Tuning a nanobody against a MoaD/ThiS family protein

A glutamate on a helix stands out in this binding site, a negative charge set beside a hydrophobic patch of leucine, isoleucine and proline. It belongs to our target, a MoaD/ThiS family protein from Thermoprotei, and the binder is a 122-residue nanobody. Every structure and outcome here is a computed prediction, untested by experiment.

Target sequence: MKVKIRLYALLKDLYGLSEEVLEFNEDRVSVEKILQKISEKNDKIRDFMRSRGESIIILLNGVYAPPDTLVRDGDTLDLLPPASGGS

Starting nanobody: QVQLVESGGGLVQAGGSLRLSCAASGLTYSIGVMGWFRQAPGKEREFVAAIRAAGGTEYADSVKGRFTISRDNSKNTQYLQMNSLKPEDTAVYYCAARKNFFGDLSDGYKYWGQGTQVTVSS

Here is the predicted structure of the unmutated complex.
């Protein structure tokens, strides 16, 4: 399956890209697994998620997605930093 | 406000079983990690088991093979099945939870229940 990730504001700056298509061998994967893969690819994102990961807003096709949500081929995942937590 | 309520503790003979439950309220969605800690009299609180929203688990070595953690995300409720209980399992068992699903499952818990007593007689 393929999923488009989009990163905003601080997260975009930490990741270095505003969007990327990730590929998985499985037909469906959890939001949690996708974010684990992003953390493995980028040390700055990994460090942010370990310290403040609960503050990240995660939208699957525009709708809030808890970590156990299953993502399908062609889905879009938006990662937004907290509006009030930007220090 | 997130609130955690434990149930299922009690007195049991060695070799017996108990099942603990913990329901989290004040949440619209599944919480990132739920877990159990225990504290025996005069000892420090120790990690027992935890489960991620997506199903990954971790256990303390002292309980592996005897305890099984599970969760029902639709109810934000976790369960600890405790089999082959020993007197050294006697403790107050605390339900714990955290929103952040990253990092080691043994720390970073911000929400705690009041505890439920488990007593294992020889």
């Amino acid at each position: 399956m393929k999923v488009k990730i989009r990163l905003y504001a601080l997260l975009k700056d930490l990741y270095g890209l505003s969007e990327e298509v990730l590929e998985f061998n499985e037909d469906r994967v959890s939001v949690e697994k996708i974010l684990q893969k992003i953390s493995e690819k980028n040390d700055k994102i990994r460090d942010f998620m370990r310290s403040r990961g609960e503050s990240i807003i995660i939208l699957l096709n525009g709708v809030y997605a808890p970590p156990d949500t299953l993502v399908r081929d062609g889905d879009t995942l938006d990662l937004l930093p907290p509006a009030s937590g930007g220090s | 406000q997130v609130q955690l309520v434990e149930s299922g503790g009690g007195l049991v003979q060695a070799g017996g079983s108990l099942r603990l439950s913990c329901a989290a309220s004040g949440l619209t969605y599944s919480i990132g990690v739920m877990g159990w800690f225990r504290q025996a009299p005069g000892k420090e609180r120790e990690f027992v088991a935890a489960i991620r929203a997506a199903g990954g688990t971790e256990y303390a070595d002292s309980v592996k093979g005897r305890f099984t953690i599970s969760r029902d995300n639709s109810k934000n409720t976790q369960y600890l099945q405790m089999n082959s209980l020993k007197p050294e399992d006697t403790a107050v068992y605390y339900c714990a939870a955290r929103k952040n699903f990253f990092g080691d499952l043994s720390d970073g818990y911000k929400y705690w229940g009041q505890g439920t007593q488990v007593t294992v007689s020889s």

Numbering runs sequentially along each chain, with no antibody scheme. The glutamate is the target's E32, and at the start the binder's R52 and A54, in the CDR2 loop, rest against it. In CDR3, F101 and F102 cover the hydrophobic patch, while N100 and K110 reach the target's E54. The binder's Y29, S30 and N73 meet a target loop running from Y64 to D68. Each design makes one change to the parent sequence, meaning the best binder so far.

Introduced into the starting sequence, K99N produces a predicted loss in binding. The binder's K99, in CDR3, only grazes the target's E54, yet with asparagine there no reliable pose emerges. Lysine may offer a long-range attraction to the glutamate, or useful hydrocarbon bulk, and a short, neutral amide supplies neither.

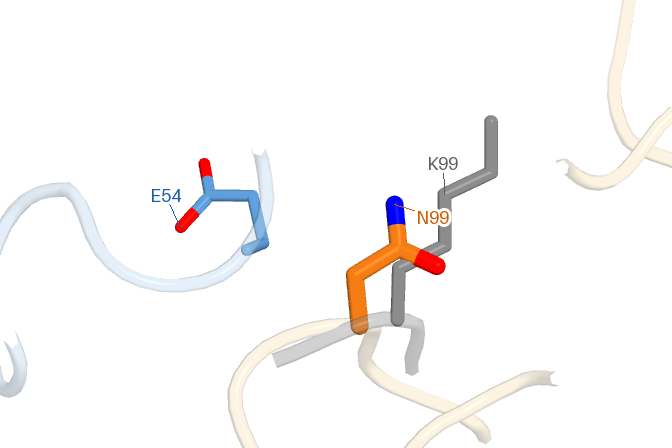
K99N beside the target's E54, with the old side chain in gray, the new one in orange and the target's residues in blue. In every panel, a dashed line is a polar contact in that particular model; the discussion ignores those that don't recur across predictions.

Taken on its own, F101H appears to strongly disfavor binding in the model. The CDR3 phenylalanine lies against the target's E32, L35, I58 and P67, whereas the histidine variant has no convincing placement. Histidine keeps a flat ring but adds polar nitrogens, which probably suit this largely greasy patch poorly.

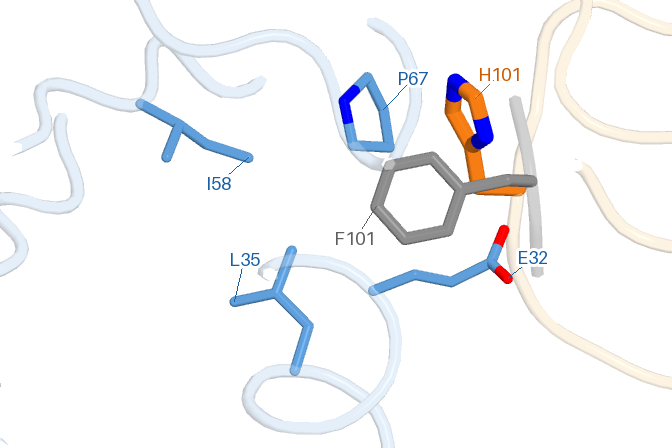
F101H with the target's E32, L35, I58 and P67.

Swapping in A54R is expected to leave the nanobody a much weaker binder. The small CDR2 alanine sits directly against the target's E32. An arginine might seem a natural partner for that charge, but the complex can no longer be modelled with confidence, which suggests there is too little room for it.

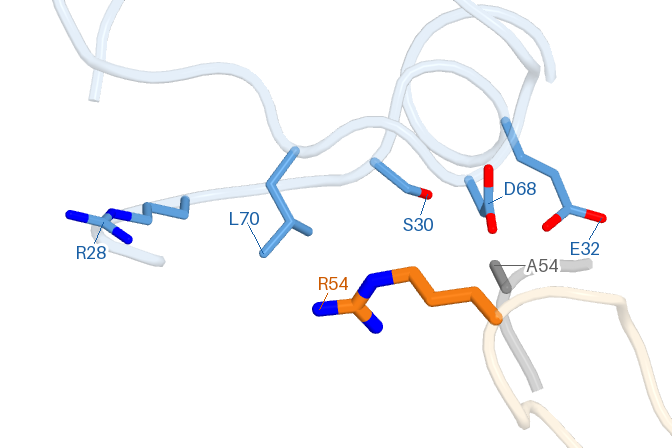
A54R with the target's R28, S30, E32, D68 and L70.

F101I improves predicted binding. Isoleucine keeps the phenylalanine's contacts with the target's E32, L35 and P67 and gives up the one with I58. Reaching I58 is evidently optional, and a compact, branched hydrocarbon may settle into the patch more comfortably than a ring. F101I joins the parent sequence.

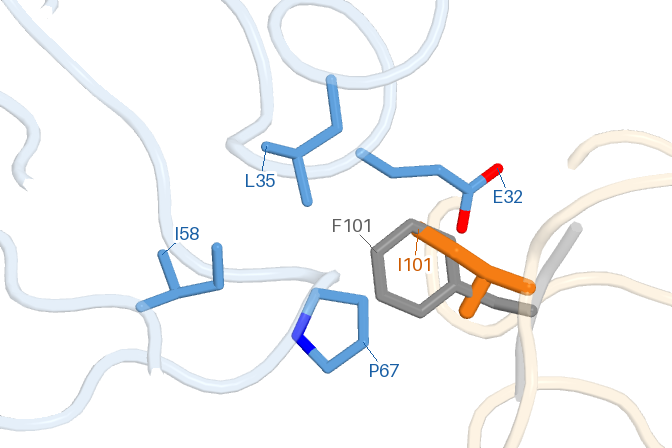
F101I with the target's E32, L35, I58 and P67.

With N100I, the prediction is a far worse binder. In the parent, this CDR3 asparagine hydrogen bonds to the backbone of the target's M49 and R50 and to E54, while nestling against G53 and E54. Isoleucine is similar in size, but its side chain cannot hydrogen bond, and no dependable pose is found. The likely cost is leaving those polar target groups without a partner.

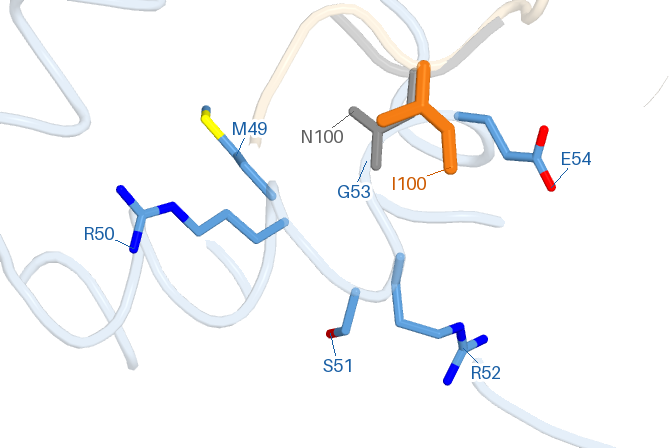
N100I with the target's M49, R50, S51, R52, G53 and E54.

Modelling I101P against the target places it far below the parent sequence. The isoleucine's fit against the target's E32, L35 and P67 gives way to an uncertain pose. Proline is nonpolar too, but it is shorter, restricts the backbone and has no amide hydrogen, so it may bend CDR3 out of shape.

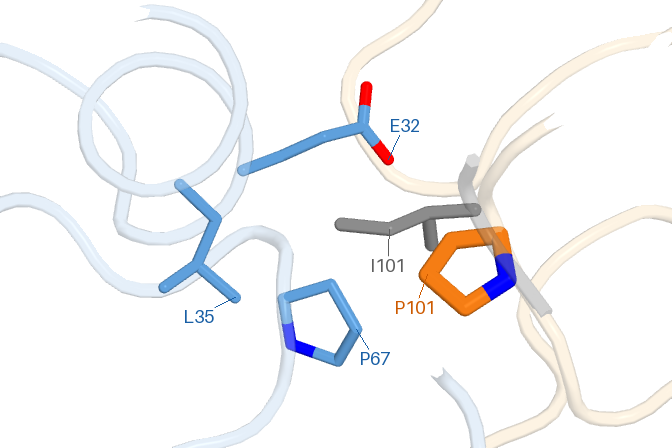
I101P with the target's E32, L35 and P67.

Introduced into the parent sequence, A53P produces no net change in computed binding. Proline at this CDR2 position leans on the target's P67 just as alanine does. Elsewhere the binder's K99 settles against the target's E54, but Y29 leaves P66, the binder's S30 loses its hydrogen bond to D68, and I101 slips off L35. The gains and losses may simply cancel, and the parent keeps its alanine.

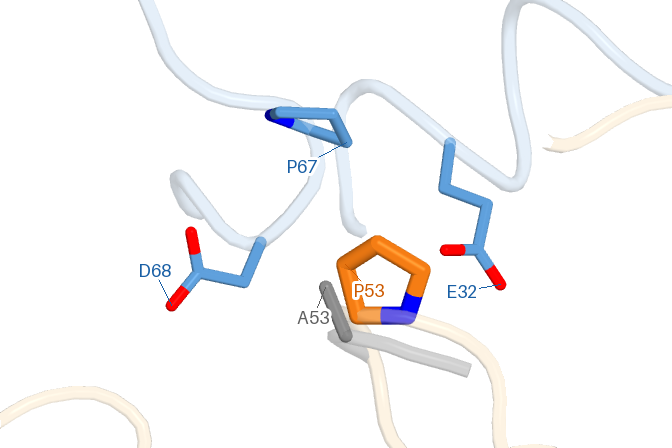
A53P with the target's E32, P67 and D68.

Taken on its own, N100G appears highly unfavorable for predicted binding. Glycine removes the side chain that lies along the target's M49, R50, G53 and E54, and the binder finds no clear position. Since both a hydrophobic replacement and the absence of a side chain fare badly, the asparagine's hydrogen bonding looks like the important feature.

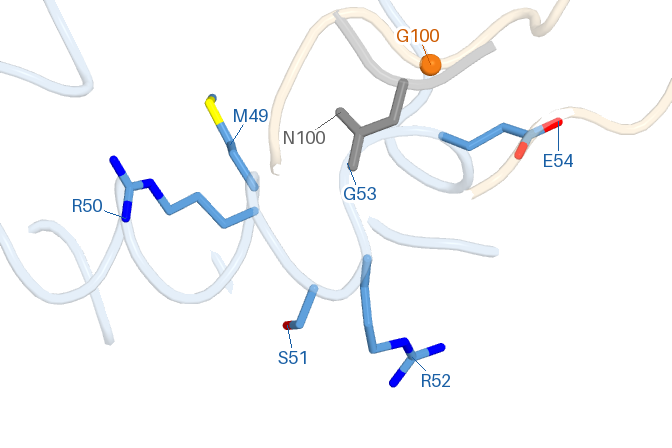
N100G with the target's M49, R50, S51, R52, G53 and E54.

Swapping in A54R, now alongside I101, is predicted to leave a far weaker binder. In this parent, A54 both touches the target's E32 and forms a backbone hydrogen bond with it. With arginine the pose is again unresolved, plausibly because a long side chain prevents such a close approach.

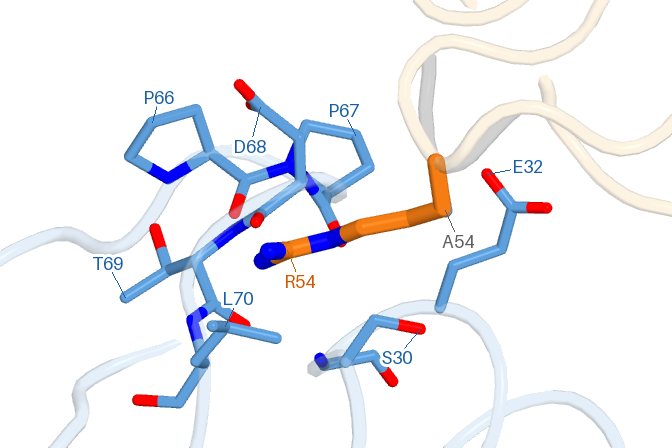
A54R laid onto the earlier design's pose, with the target's S30, V31, E32, P66, P67, D68, T69 and L70.

I101W sharply weakens modelled binding. Where isoleucine fits against the target's E32, L35 and P67, tryptophan yields no trustworthy complex. Phenylalanine is accommodated here, so aromatic character alone is unlikely to be the trouble. The larger double ring probably overfills the space.

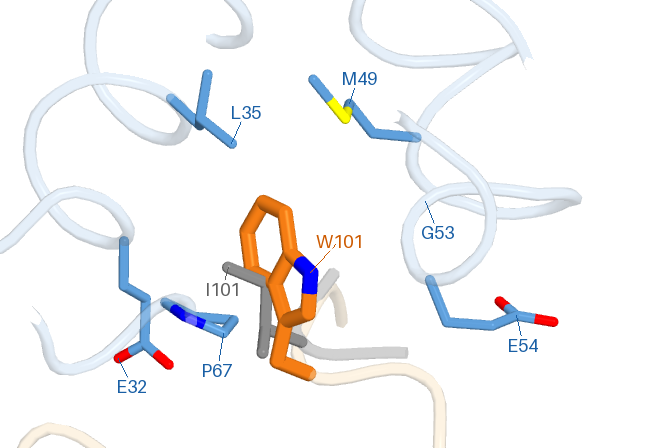
I101W with the target's E32, L35, M49, G53, E54 and P67.

With K99L, the prediction is a better binder. Leucine rests against the target's E54, which lysine only brushes. The binder's I101 also gains a backbone hydrogen bond with the target's Q36, and F102 picks up Q36 and S39, while the binder's Y29 and S30 let go of P66 and D68. Set beside K99N, this suggests that hydrocarbon bulk matters more than charge at position 99, perhaps by seating CDR3 against the helix. K99L is carried forward.

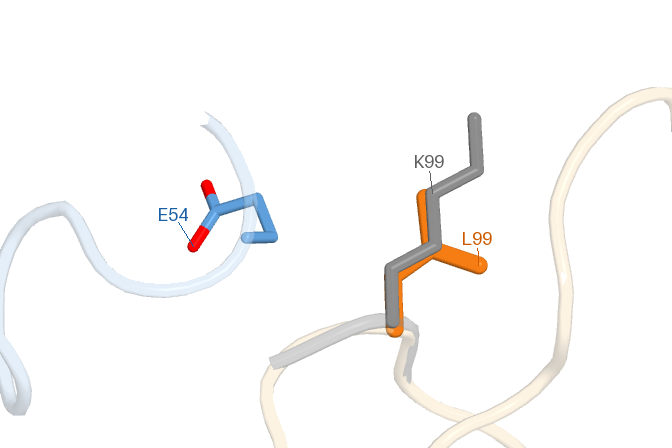
K99L with the target's E54.

Modelling G56S places it far below the parent sequence. This CDR2 glycine has no lasting contact with the target. Serine just reaches the target's E32, and the backbone hydrogen bond between the binder's I101 and the target's Q36 disappears. Those small shifts hardly account for so large a drop, though the loop may need a backbone shape that glycine adopts most easily.

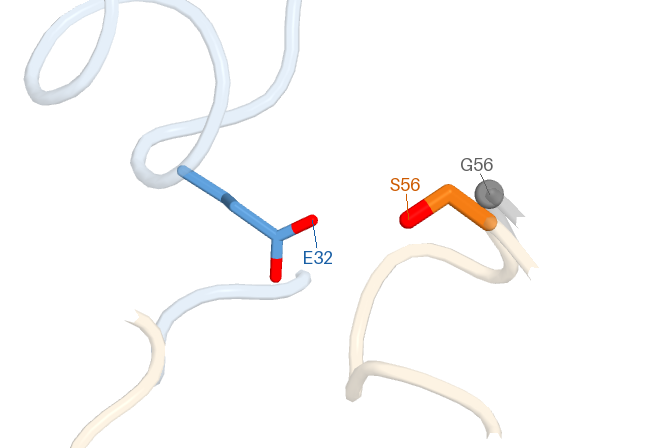
G56S with the target's E32.

Introduced into the parent sequence, V33P produces a predicted gain in binding. Neither valine nor proline at this CDR1 position keeps in touch with the target, so the contacts offer no explanation. Proline might stiffen the loop in a useful shape, but that is conjecture. V33P becomes part of the parent sequence.

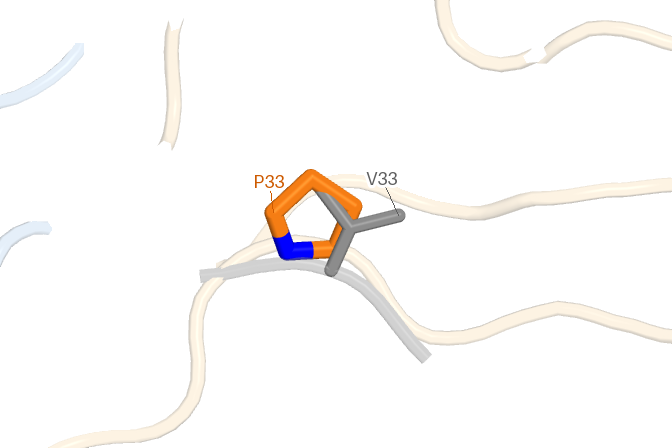
V33P, with no target residue close enough to be drawn.

Taken on its own in this updated parent, A54R appears to strongly disfavor binding in the model. Alanine still holds the target's E32 through close contact and a backbone hydrogen bond, and arginine still gives no credible pose. The changes in CDR1 and CDR3 do not seem to have made room for it.

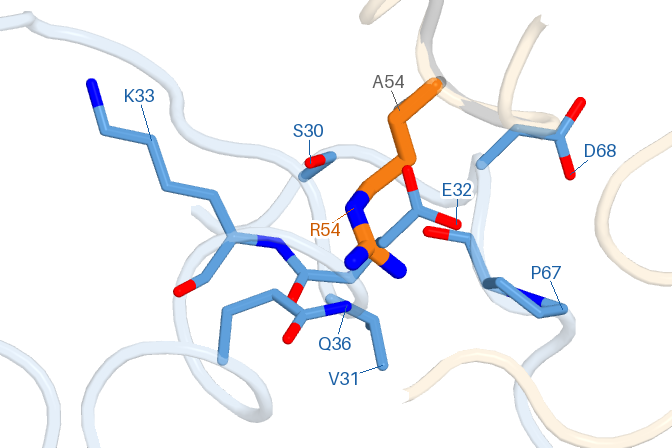
A54R laid onto the earlier design's pose, with the target's S30, V31, E32, K33, Q36, P67 and D68.

Swapping in T57A is expected to leave the nanobody about as good a binder. Neither residue at this CDR2 position engages the target consistently, so the threonine's hydroxyl and methyl groups seem dispensable. With nothing gained, T57 stays.

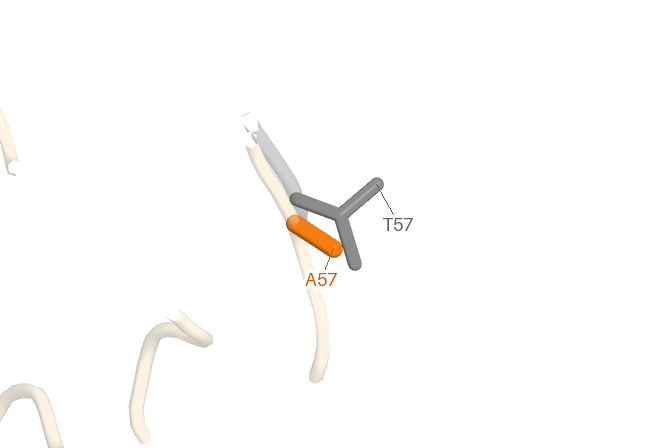
T57A, with no target residue near enough to be shown.

G103N weakens predicted binding. The CDR3 glycine only skims the target's R50, whereas asparagine presses against it and hydrogen bonds to its backbone. The binder's L99, whose contact with the target's E54 has lapsed in this parent, regains it. However, the binder's A53 loses a backbone hydrogen bond to the target's E32, and N100 comes away from G53. The new contacts seem to be bought by disturbing more valuable ones.

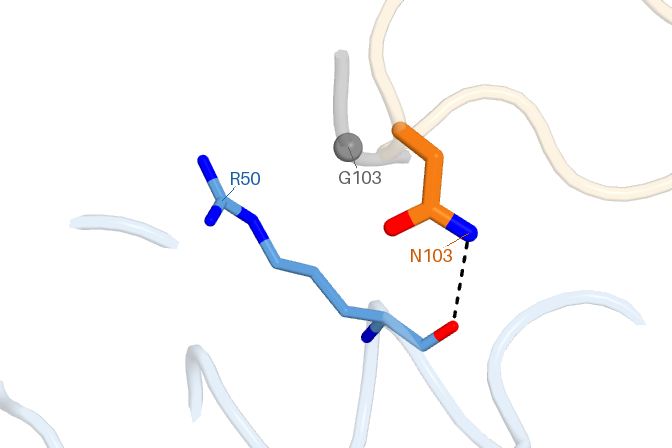
G103N with the target's R50.

With A54K, the prediction is a far worse binder. The alanine's snug contact and backbone hydrogen bond with the target's E32 give way to a pose too uncertain to interpret. Lysine is slimmer than arginine but also long and positive, so crowding is again a reasonable guess, though size and charge cannot be separated here.

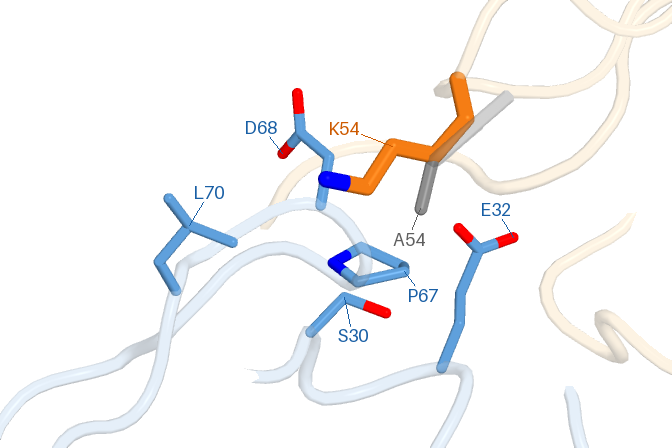
A54K with the target's S30, E32, P67, D68 and L70.

The best design combines V33P, K99L and F101I. It is predicted to bind far better than the starting nanobody, although its modelled interface is only moderately confident.

Final sequence: QVQLVESGGGLVQAGGSLRLSCAASGLTYSIGPMGWFRQAPGKEREFVAAIRAAGGTEYADSVKGRFTISRDNSKNTQYLQMNSLKPEDTAVYYCAARLNIFGDLSDGYKYWGQGTQVTVSS

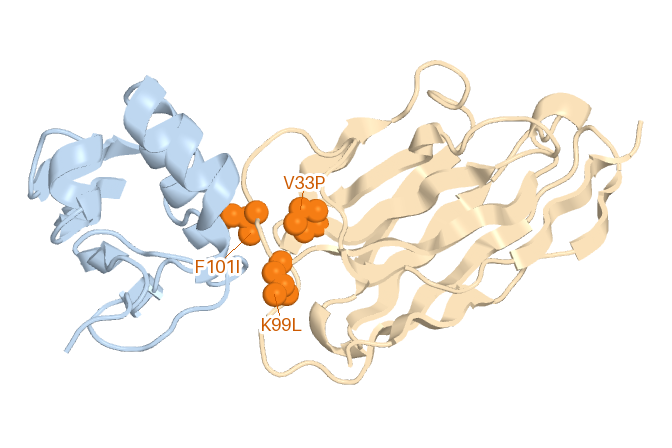
The whole final complex, with the target in pale blue, the binder in pale orange and the side chains that differ from the start as orange spheres.

The predictions favor a binder that approaches the target's E32 closely, with backbone hydrogen bonds from the small residues A53 and A54 and with the binder's R52 alongside. In CDR3, they favor asparagine at 100 to pair with the target's E54 and the backbone of M49 and R50. Position 101 does best with a medium-sized hydrophobic side chain, isoleucine, against E32, L35 and P67. F102 spreads across the target's L35, Q36, S39, M49, R50 and G53, and the framework residue N73 hydrogen bonds to the target's D68, though neither binder position is varied here. Around this core, leucine at 99 and proline at 33 are preferred, probably for indirect reasons.

The same predictions argue against long, positive side chains at the binder's position 54, however inviting the nearby glutamate looks. They also disfavor isoleucine or glycine at 100, histidine, proline or tryptophan at 101, and asparagine at 99. The glycines at 56 and 103 look best left alone, since a side chain added at either one reaches the target yet lowers predicted binding.